Substitutions in a nanobody against a PD(D/E)XK endonuclease domain

The binder covers a mostly helical surface of a PD(D/E)XK endonuclease domain-containing protein, where charged and nonpolar side chains lie close together. All structures and outcomes here are computed, with effects on binding predicted by scoring modelled interfaces rather than measured.

Target sequence: MAPNKSKAKGNRFEKEIVDTCELHEIKAVRAWGSNGRALGCHEEVDVLIDDKVKVQAKVRKKIPQWLKPSEHVDIQIVKEDRGKLYCIIELNDWIVDYKKKESK

Starting nanobody: EVQLVESGGGLVQAGESLRLSCAASGSISSDNSMGWYRQPPGKQREGVAAILSGGNTKYAESVKGRFAISKANAKNTVYLQMNSLRPEDTAVYYCKVRDDDDIYWGQGTQVTVSS

Modelled complex:
Amino acid sequence: MAPNKSKAKGNRFEKEIVDTCELHEIKAVRAWGSNGRALGCHEEVDVLIDDKVKVQAKVRKKIPQWLKPSEHVDIQIVKEDRGKLYCIIELNDWIVDYKKKESK
Amino acid sequence: EVQLVESGGGLVQAGESLRLSCAASGSISSDNSMGWYRQPPGKQREGVAAILSGGNTKYAESVKGRFAISKANAKNTVYLQMNSLRPEDTAVYYCKVRDDDDIYWGQGTQVTVSS
Repeated sequence: MAPNKSKAKGNRFEKEIVDTCELHEIKAVRAWGSNGRALGCHEEVDVLIDDKVKVQAKVRKKIPQWLKPSEHVDIQIVKEDRGKLYCIIELNDWIVDYKKKESK
Repeated sequence: EVQLVESGGGLVQAGESLRLSCAASGSISSDNSMGWYRQPPGKQREGVAAILSGGNTKYAESVKGRFAISKANAKNTVYLQMNSLRPEDTAVYYCKVRDDDDIYWGQGTQVTVSS
């Protein structure tokens, strides 16, 4: 039985996250069935990085260009008018910085 | 059950090129990922390049612009074109294939770059 396109797309994205982490020598594990309870986490968790970083993974055909950090910035910070501040950074950059902090 | 056979390693001089190949035997899904890792002498194994599930390629910073990973899906074969080789590229190179939760490693092929 073939999964629907949205579920298959999400599964591929989770594998991409794991592969990216492993390329940088960091352990990452996907929640079976996209259910974080299989990892001992809340059901929203899709990937557990380094046995402690809980990740929810979302993929869309497009996201707004203004959400993405340009080549001229390290971090894109965004908020809704009355909301919290959120950071958007490229995954590879986060992994490199994470790995440096965890080794020292 | 999947078995990986690497080839293409050898001894070359700095600035030269090598092309590694890794053929996966057995049945693997089309939604696999394939990549290359290397272990320099006296160091831990490190990632070099990967073609991820979905087709995106990733490279270690030290090899960007010099190495190119590619894949022949019909042959379940991944290649690593290594250009402008440097002595620090000397290592045993390992092929890795992920098929869902199953991870397979090759036995390794030696690449030695002399100055």

Residues are numbered sequentially along each chain, not by an antibody scheme. Each step makes substitutions in the reference, the best nanobody so far. The first reference is the starting design, which the model cannot place reliably on the target.

The first step is D100S in CDR3, where the aspartate has no assignable contacts. The variant is inferior by the score and is dropped. Its placement is also uncertain, so contacts offer no explanation.

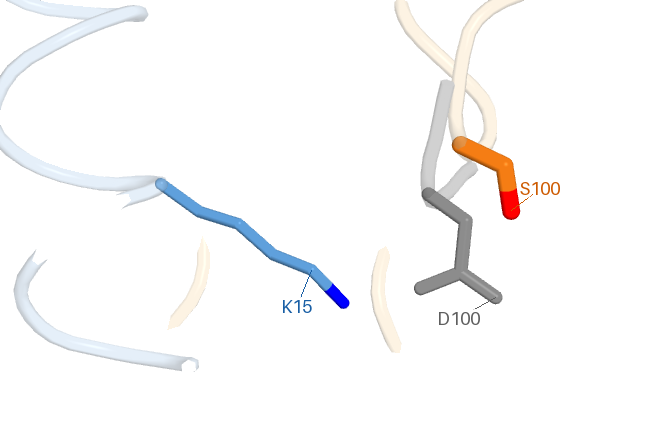
Binder D100S with target K15, showing the old side chain in gray, the new one in orange and the target in blue. Only one of the repeated predictions is pictured each time, with dashes for its possible hydrogen bonds; the text goes by what most predictions agree on, which may be fewer bonds.

R98Q replaces a CDR3 arginine whose partners are likewise unknown. This is a predicted loss. Again no dependable pose emerges to explain it, and R98 stays.

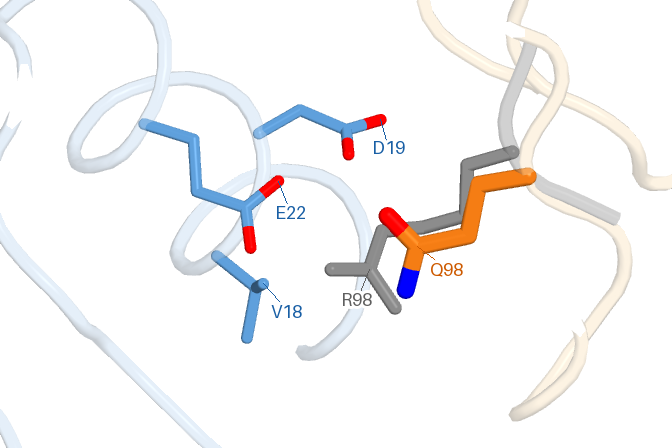
Binder R98Q with target V18, D19 and E22.

K58I exchanges a CDR2 lysine, also without defined contacts, for a branched hydrocarbon. It is predicted to bind far better and becomes the reference. The nanobody now takes a definite position, with I58 against target T20 and L23. This patch probably suits a compact nonpolar side chain better than a flexible, charged one.

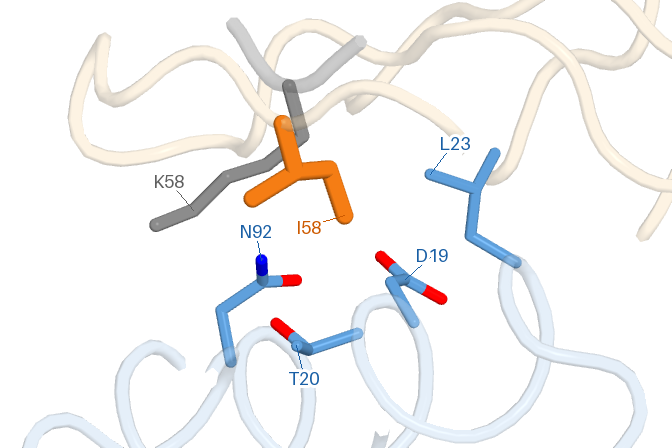
Binder K58I with target D19, T20, L23 and N92.

S33H enlarges a CDR1 serine that hydrogen-bonds to target D19. The score is essentially unchanged, so serine is kept. Histidine retains the bond and lies against target K15, E16 and D19, but binder G54 loses its backbone hydrogen bond to target E16. The effects may cancel.

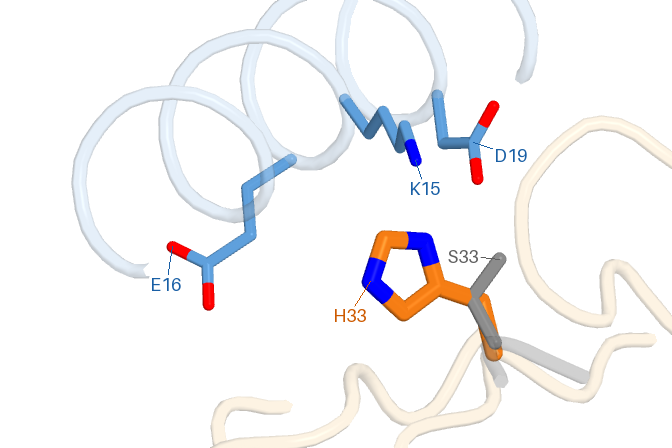
Binder S33H with target K15, E16 and D19.

G54W alters that CDR2 glycine, whose contact is the backbone bond to target E16. The substitution is predicted to stabilize the complex and is carried forward. Tryptophan keeps the bond and rests on target K9, R12, F13 and E16. Binder S53 gains hydrogen bonds to target R12 and E16, while binder D31 gives up a salt bridge to R12. The broad ring plausibly helps by covering the phenylalanine and the hydrocarbon stems of the charged residues.

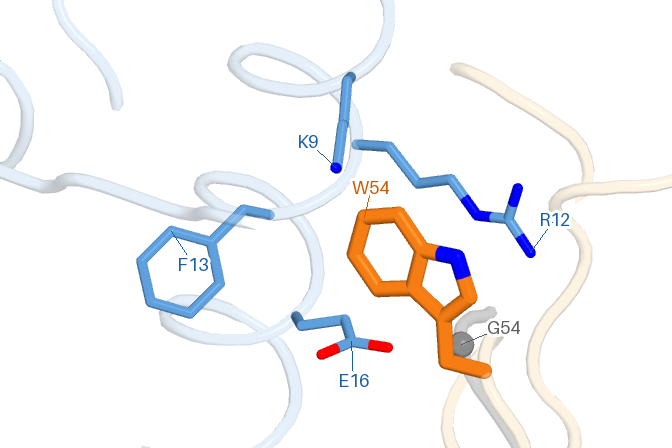
Binder G54W with target K9, R12, F13 and E16.

D100S is tried in the present reference, where D100 forms a salt bridge with target K15. The prediction shows little difference, and the reference stands. Serine only grazes K15, but binder D31 now pairs with that lysine, which may compensate.

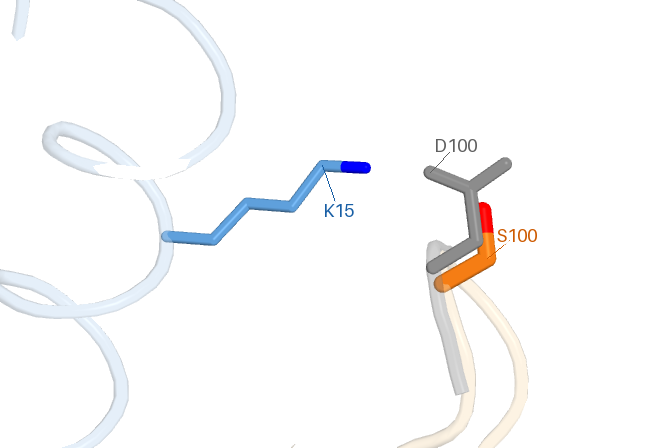
Binder D100S with target K15.

W54G+N56L+I103V removes the ring lying across target K9, R12, F13 and E16, and changes CDR2 and CDR3 residues that have no persistent target contact. The combination comes out behind in the prediction. L56 and V103 find no steady partners. G54 keeps the backbone bond, but binder S53 loses hydrogen bonds, despite salt bridges gained from binder D31 to target R12 and binder R98 to target E22. Losing the ring is the likeliest cause, given the earlier effect of G54W alone.

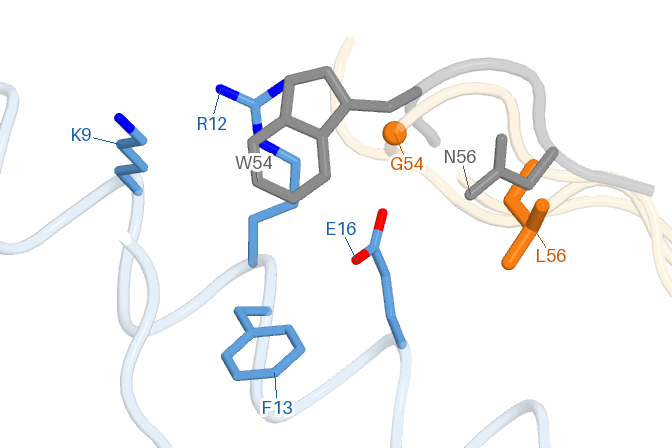
Binder W54G and N56L with target K9, R12, F13 and E16.

W54Q+R98Y+D101N replaces the same tryptophan and two charged CDR3 residues. R98 lies along target K15 and D19, forming a salt bridge with D19, while D101 pairs with target K15 and R30. The result is a large predicted loss, and the model no longer settles on a pose. Removing both ring packing and charge pairing could explain this, but the individual shares are unknown.

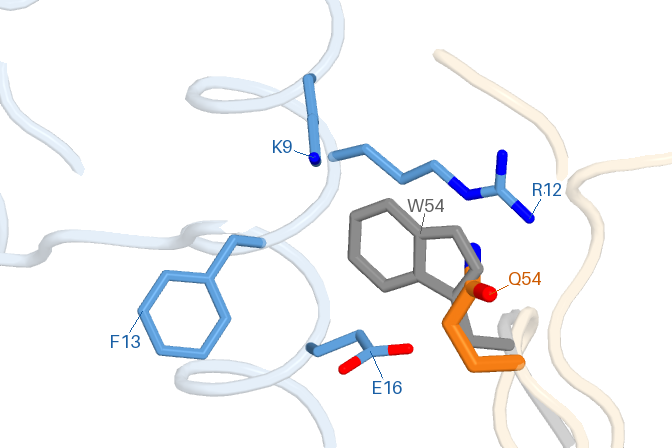
Binder W54Q, overlaid on the reference pose, with target K9, R12, F13 and E16.

W54Q+Y59Q+D100Y again changes the tryptophan, along with a CDR2 tyrosine that brushes target L23 and H24 and the aspartate paired with target K15. This variant is predicted to bind worse. Q54 keeps the backbone bond but packs only against target R12, and Q59 and Y100 make marginal contact. Hydrogen bonds and salt bridges elsewhere shift as they do with G54. Reduced coverage at position 54 is a plausible cause, though it is not isolated.

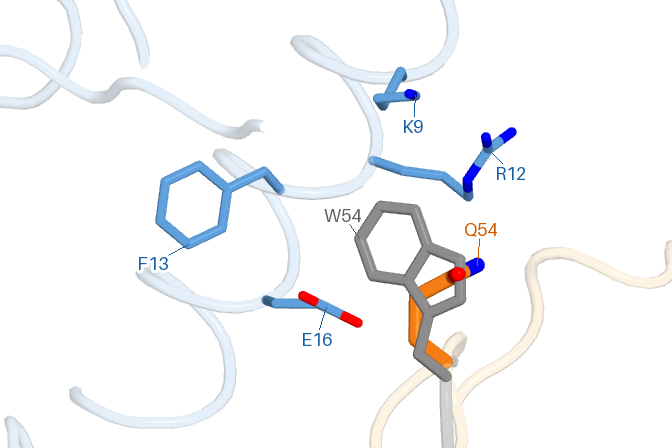
Binder W54Q with target K9, R12, F13 and E16.

S33K+S53N+I58V changes the serine bonded to target D19, the CDR2 serine bonded to target R12 and E16, and the isoleucine now against target T20, L23 and N92. It is far inferior by the score. K33 loses the D19 bond and scarcely reaches target R12, whereas N53 still bonds to E16 and the R12 backbone. V58 touches target T20, L23 and H24, but no longer N92. Binder W54 also slips off target R12 and F13, suggesting a disturbed fit that the contacts gained elsewhere do not repair.

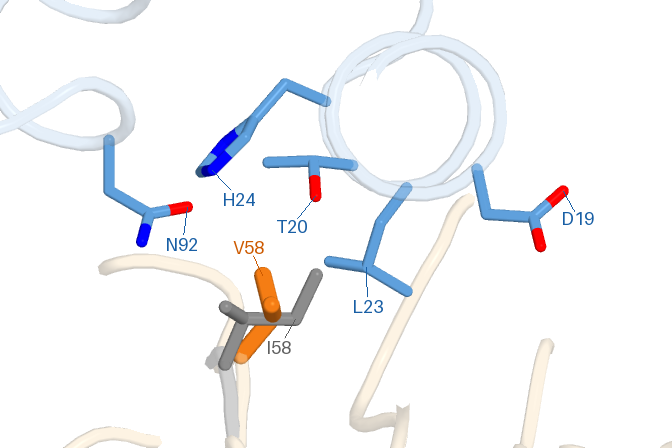
Binder I58V with target D19, T20, L23, H24 and N92.

S53N alone replaces the serine that engages target R12 and E16. It comes out about level in the prediction and is not adopted. Asparagine bonds to the R12 backbone. Binder W54 loses its bond to target E16, but binder N56 gains one, and binder D31 pairs with target K15. The previous loss therefore probably involves S33K, I58V or an interplay among the substitutions.

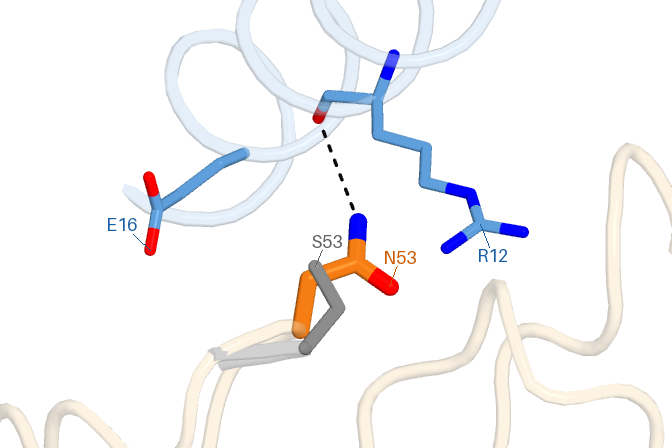
Binder S53N with target R12 and E16.

S53Q+T57P+D100S changes that serine again, together with a CDR2 threonine lacking steady contact and the aspartate paired with target K15. This is a predicted gain, and all three enter the reference. Q53 keeps a backbone bond to target R12, lies along R12, K15 and E16, and reaches target D19 with a hydrogen bond. Binder S30 gains a backbone bond to R12, and binder D31 pairs with K15, which S100 only skims. P57 has no steady contact but may stiffen the loop. D100S alone is neutral on the same reference, so glutamine's reach or proline's rigidity seems more likely to help, though neither is tested separately.

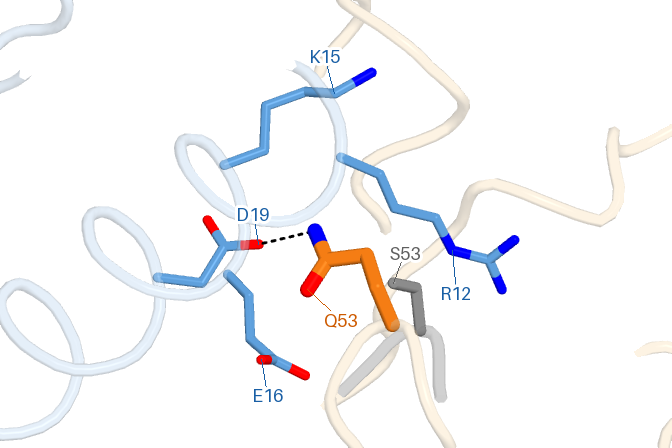
Binder S53Q with target R12, K15, E16 and D19.

A50W enlarges a CDR2 alanine in slight contact with target L23. It is predicted to destabilize the complex greatly. Tryptophan packs against target D19 and L23, but binder S30, D31 and S33 lose their polar links to target R12, K15 and D19, respectively. The bulky ring may push CDR1 away from the helix.

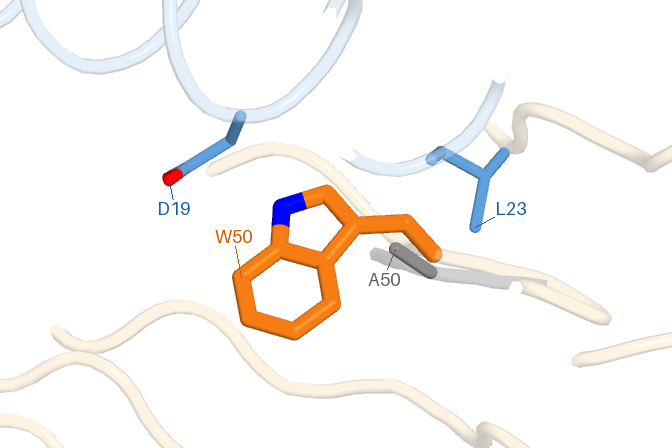
Binder A50W with target D19 and L23.

L52Y replaces a CDR2 leucine resting on target E16. The variant falls far behind in the prediction, with no trustworthy pose. The longer, rigid tyrosine may not fit, although there are no contacts to confirm this.

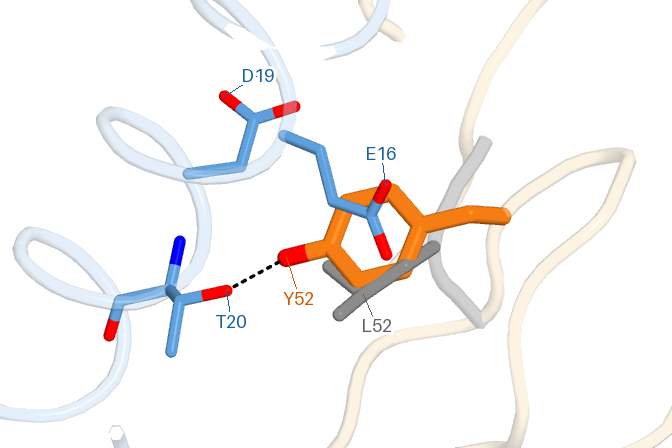
Binder L52Y with target E16, D19 and T20.

S33A+Y59F+S100L removes three hydroxyls: S33 bonds to target D19, Y59 brushes target L23 and H24, and S100 skims target K15. Predicted binding is about the same, and the reference is retained. Each replacement touches the same partners only lightly, so these hydroxyls, including the one bonded to D19, appear dispensable.

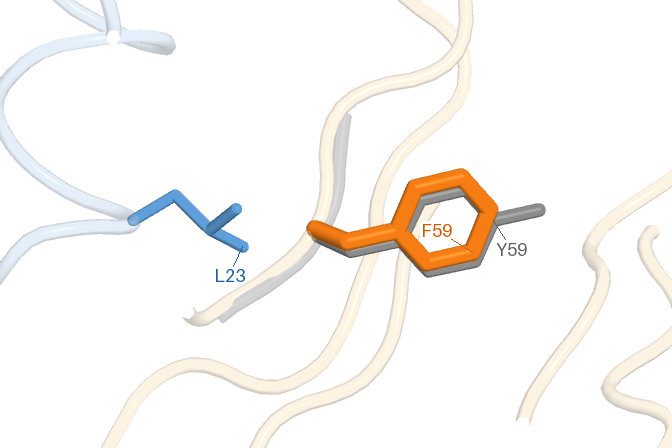
Binder Y59F with target L23.

R98L replaces the arginine that lies along target K15 and D19 and pairs with D19. It is predicted to bind far worse, and its position on the target becomes uncertain. Leucine cannot form the salt bridge, a likely reason that also fits the losses with glutamine and tyrosine here, although the first lacks a pose and the second has accompanying substitutions.

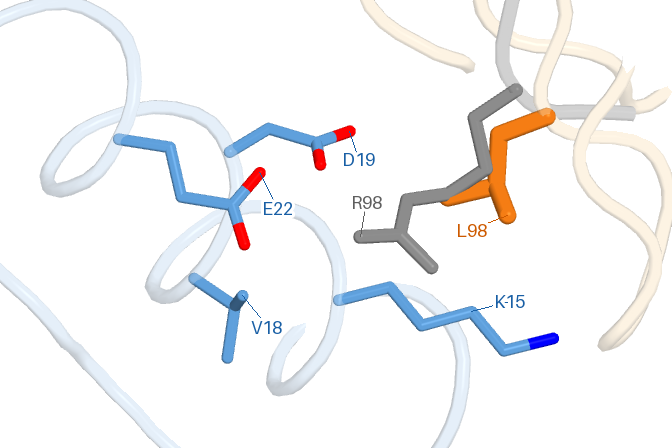
Binder R98L with target K15, V18, D19 and E22.

The best design overall carries S53Q+G54W+T57P+K58I+D100S. It is predicted to bind far better than the start, with a confidently modelled interface.

Final nanobody: EVQLVESGGGLVQAGESLRLSCAASGSISSDNSMGWYRQPPGKQREGVAAILQWGNPIYAESVKGRFAISKANAKNTVYLQMNSLRPEDTAVYYCKVRDSDDIYWGQGTQVTVSS

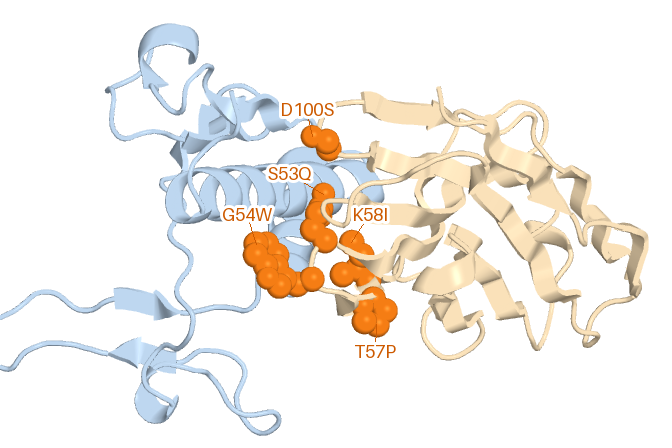
The final complex, with the target pale blue, the binder pale orange and side chains that differ from the start as orange spheres.

Against this target, the predictions favor nonpolar packing from CDR2, supported by complementary charges. Binder position 58 suits a branched hydrophobic side chain, with isoleucine against target T20, L23 and N92. Position 54 suits a large aromatic across target K9, R12, F13 and E16, and position 98 an arginine paired with target D19. Q53 with P57 is favored as a combination.

Other modelled contacts are not tested individually. Binder D31 pairs with target K15, D101 with target K15 and R30, and K96 with target E22. In the framework, Y37 packs against target E22 and L23, G47 bonds through its backbone to target E25, and E61 touches target V96.

Binder positions 33, 59 and 100 tolerate some variety, although K33, Q59 and Y100 appear only in losing combinations. The predictions argue against bulky aromatics in place of A50 or L52, lysine at 58, shrinking W54 and removing the charge of R98.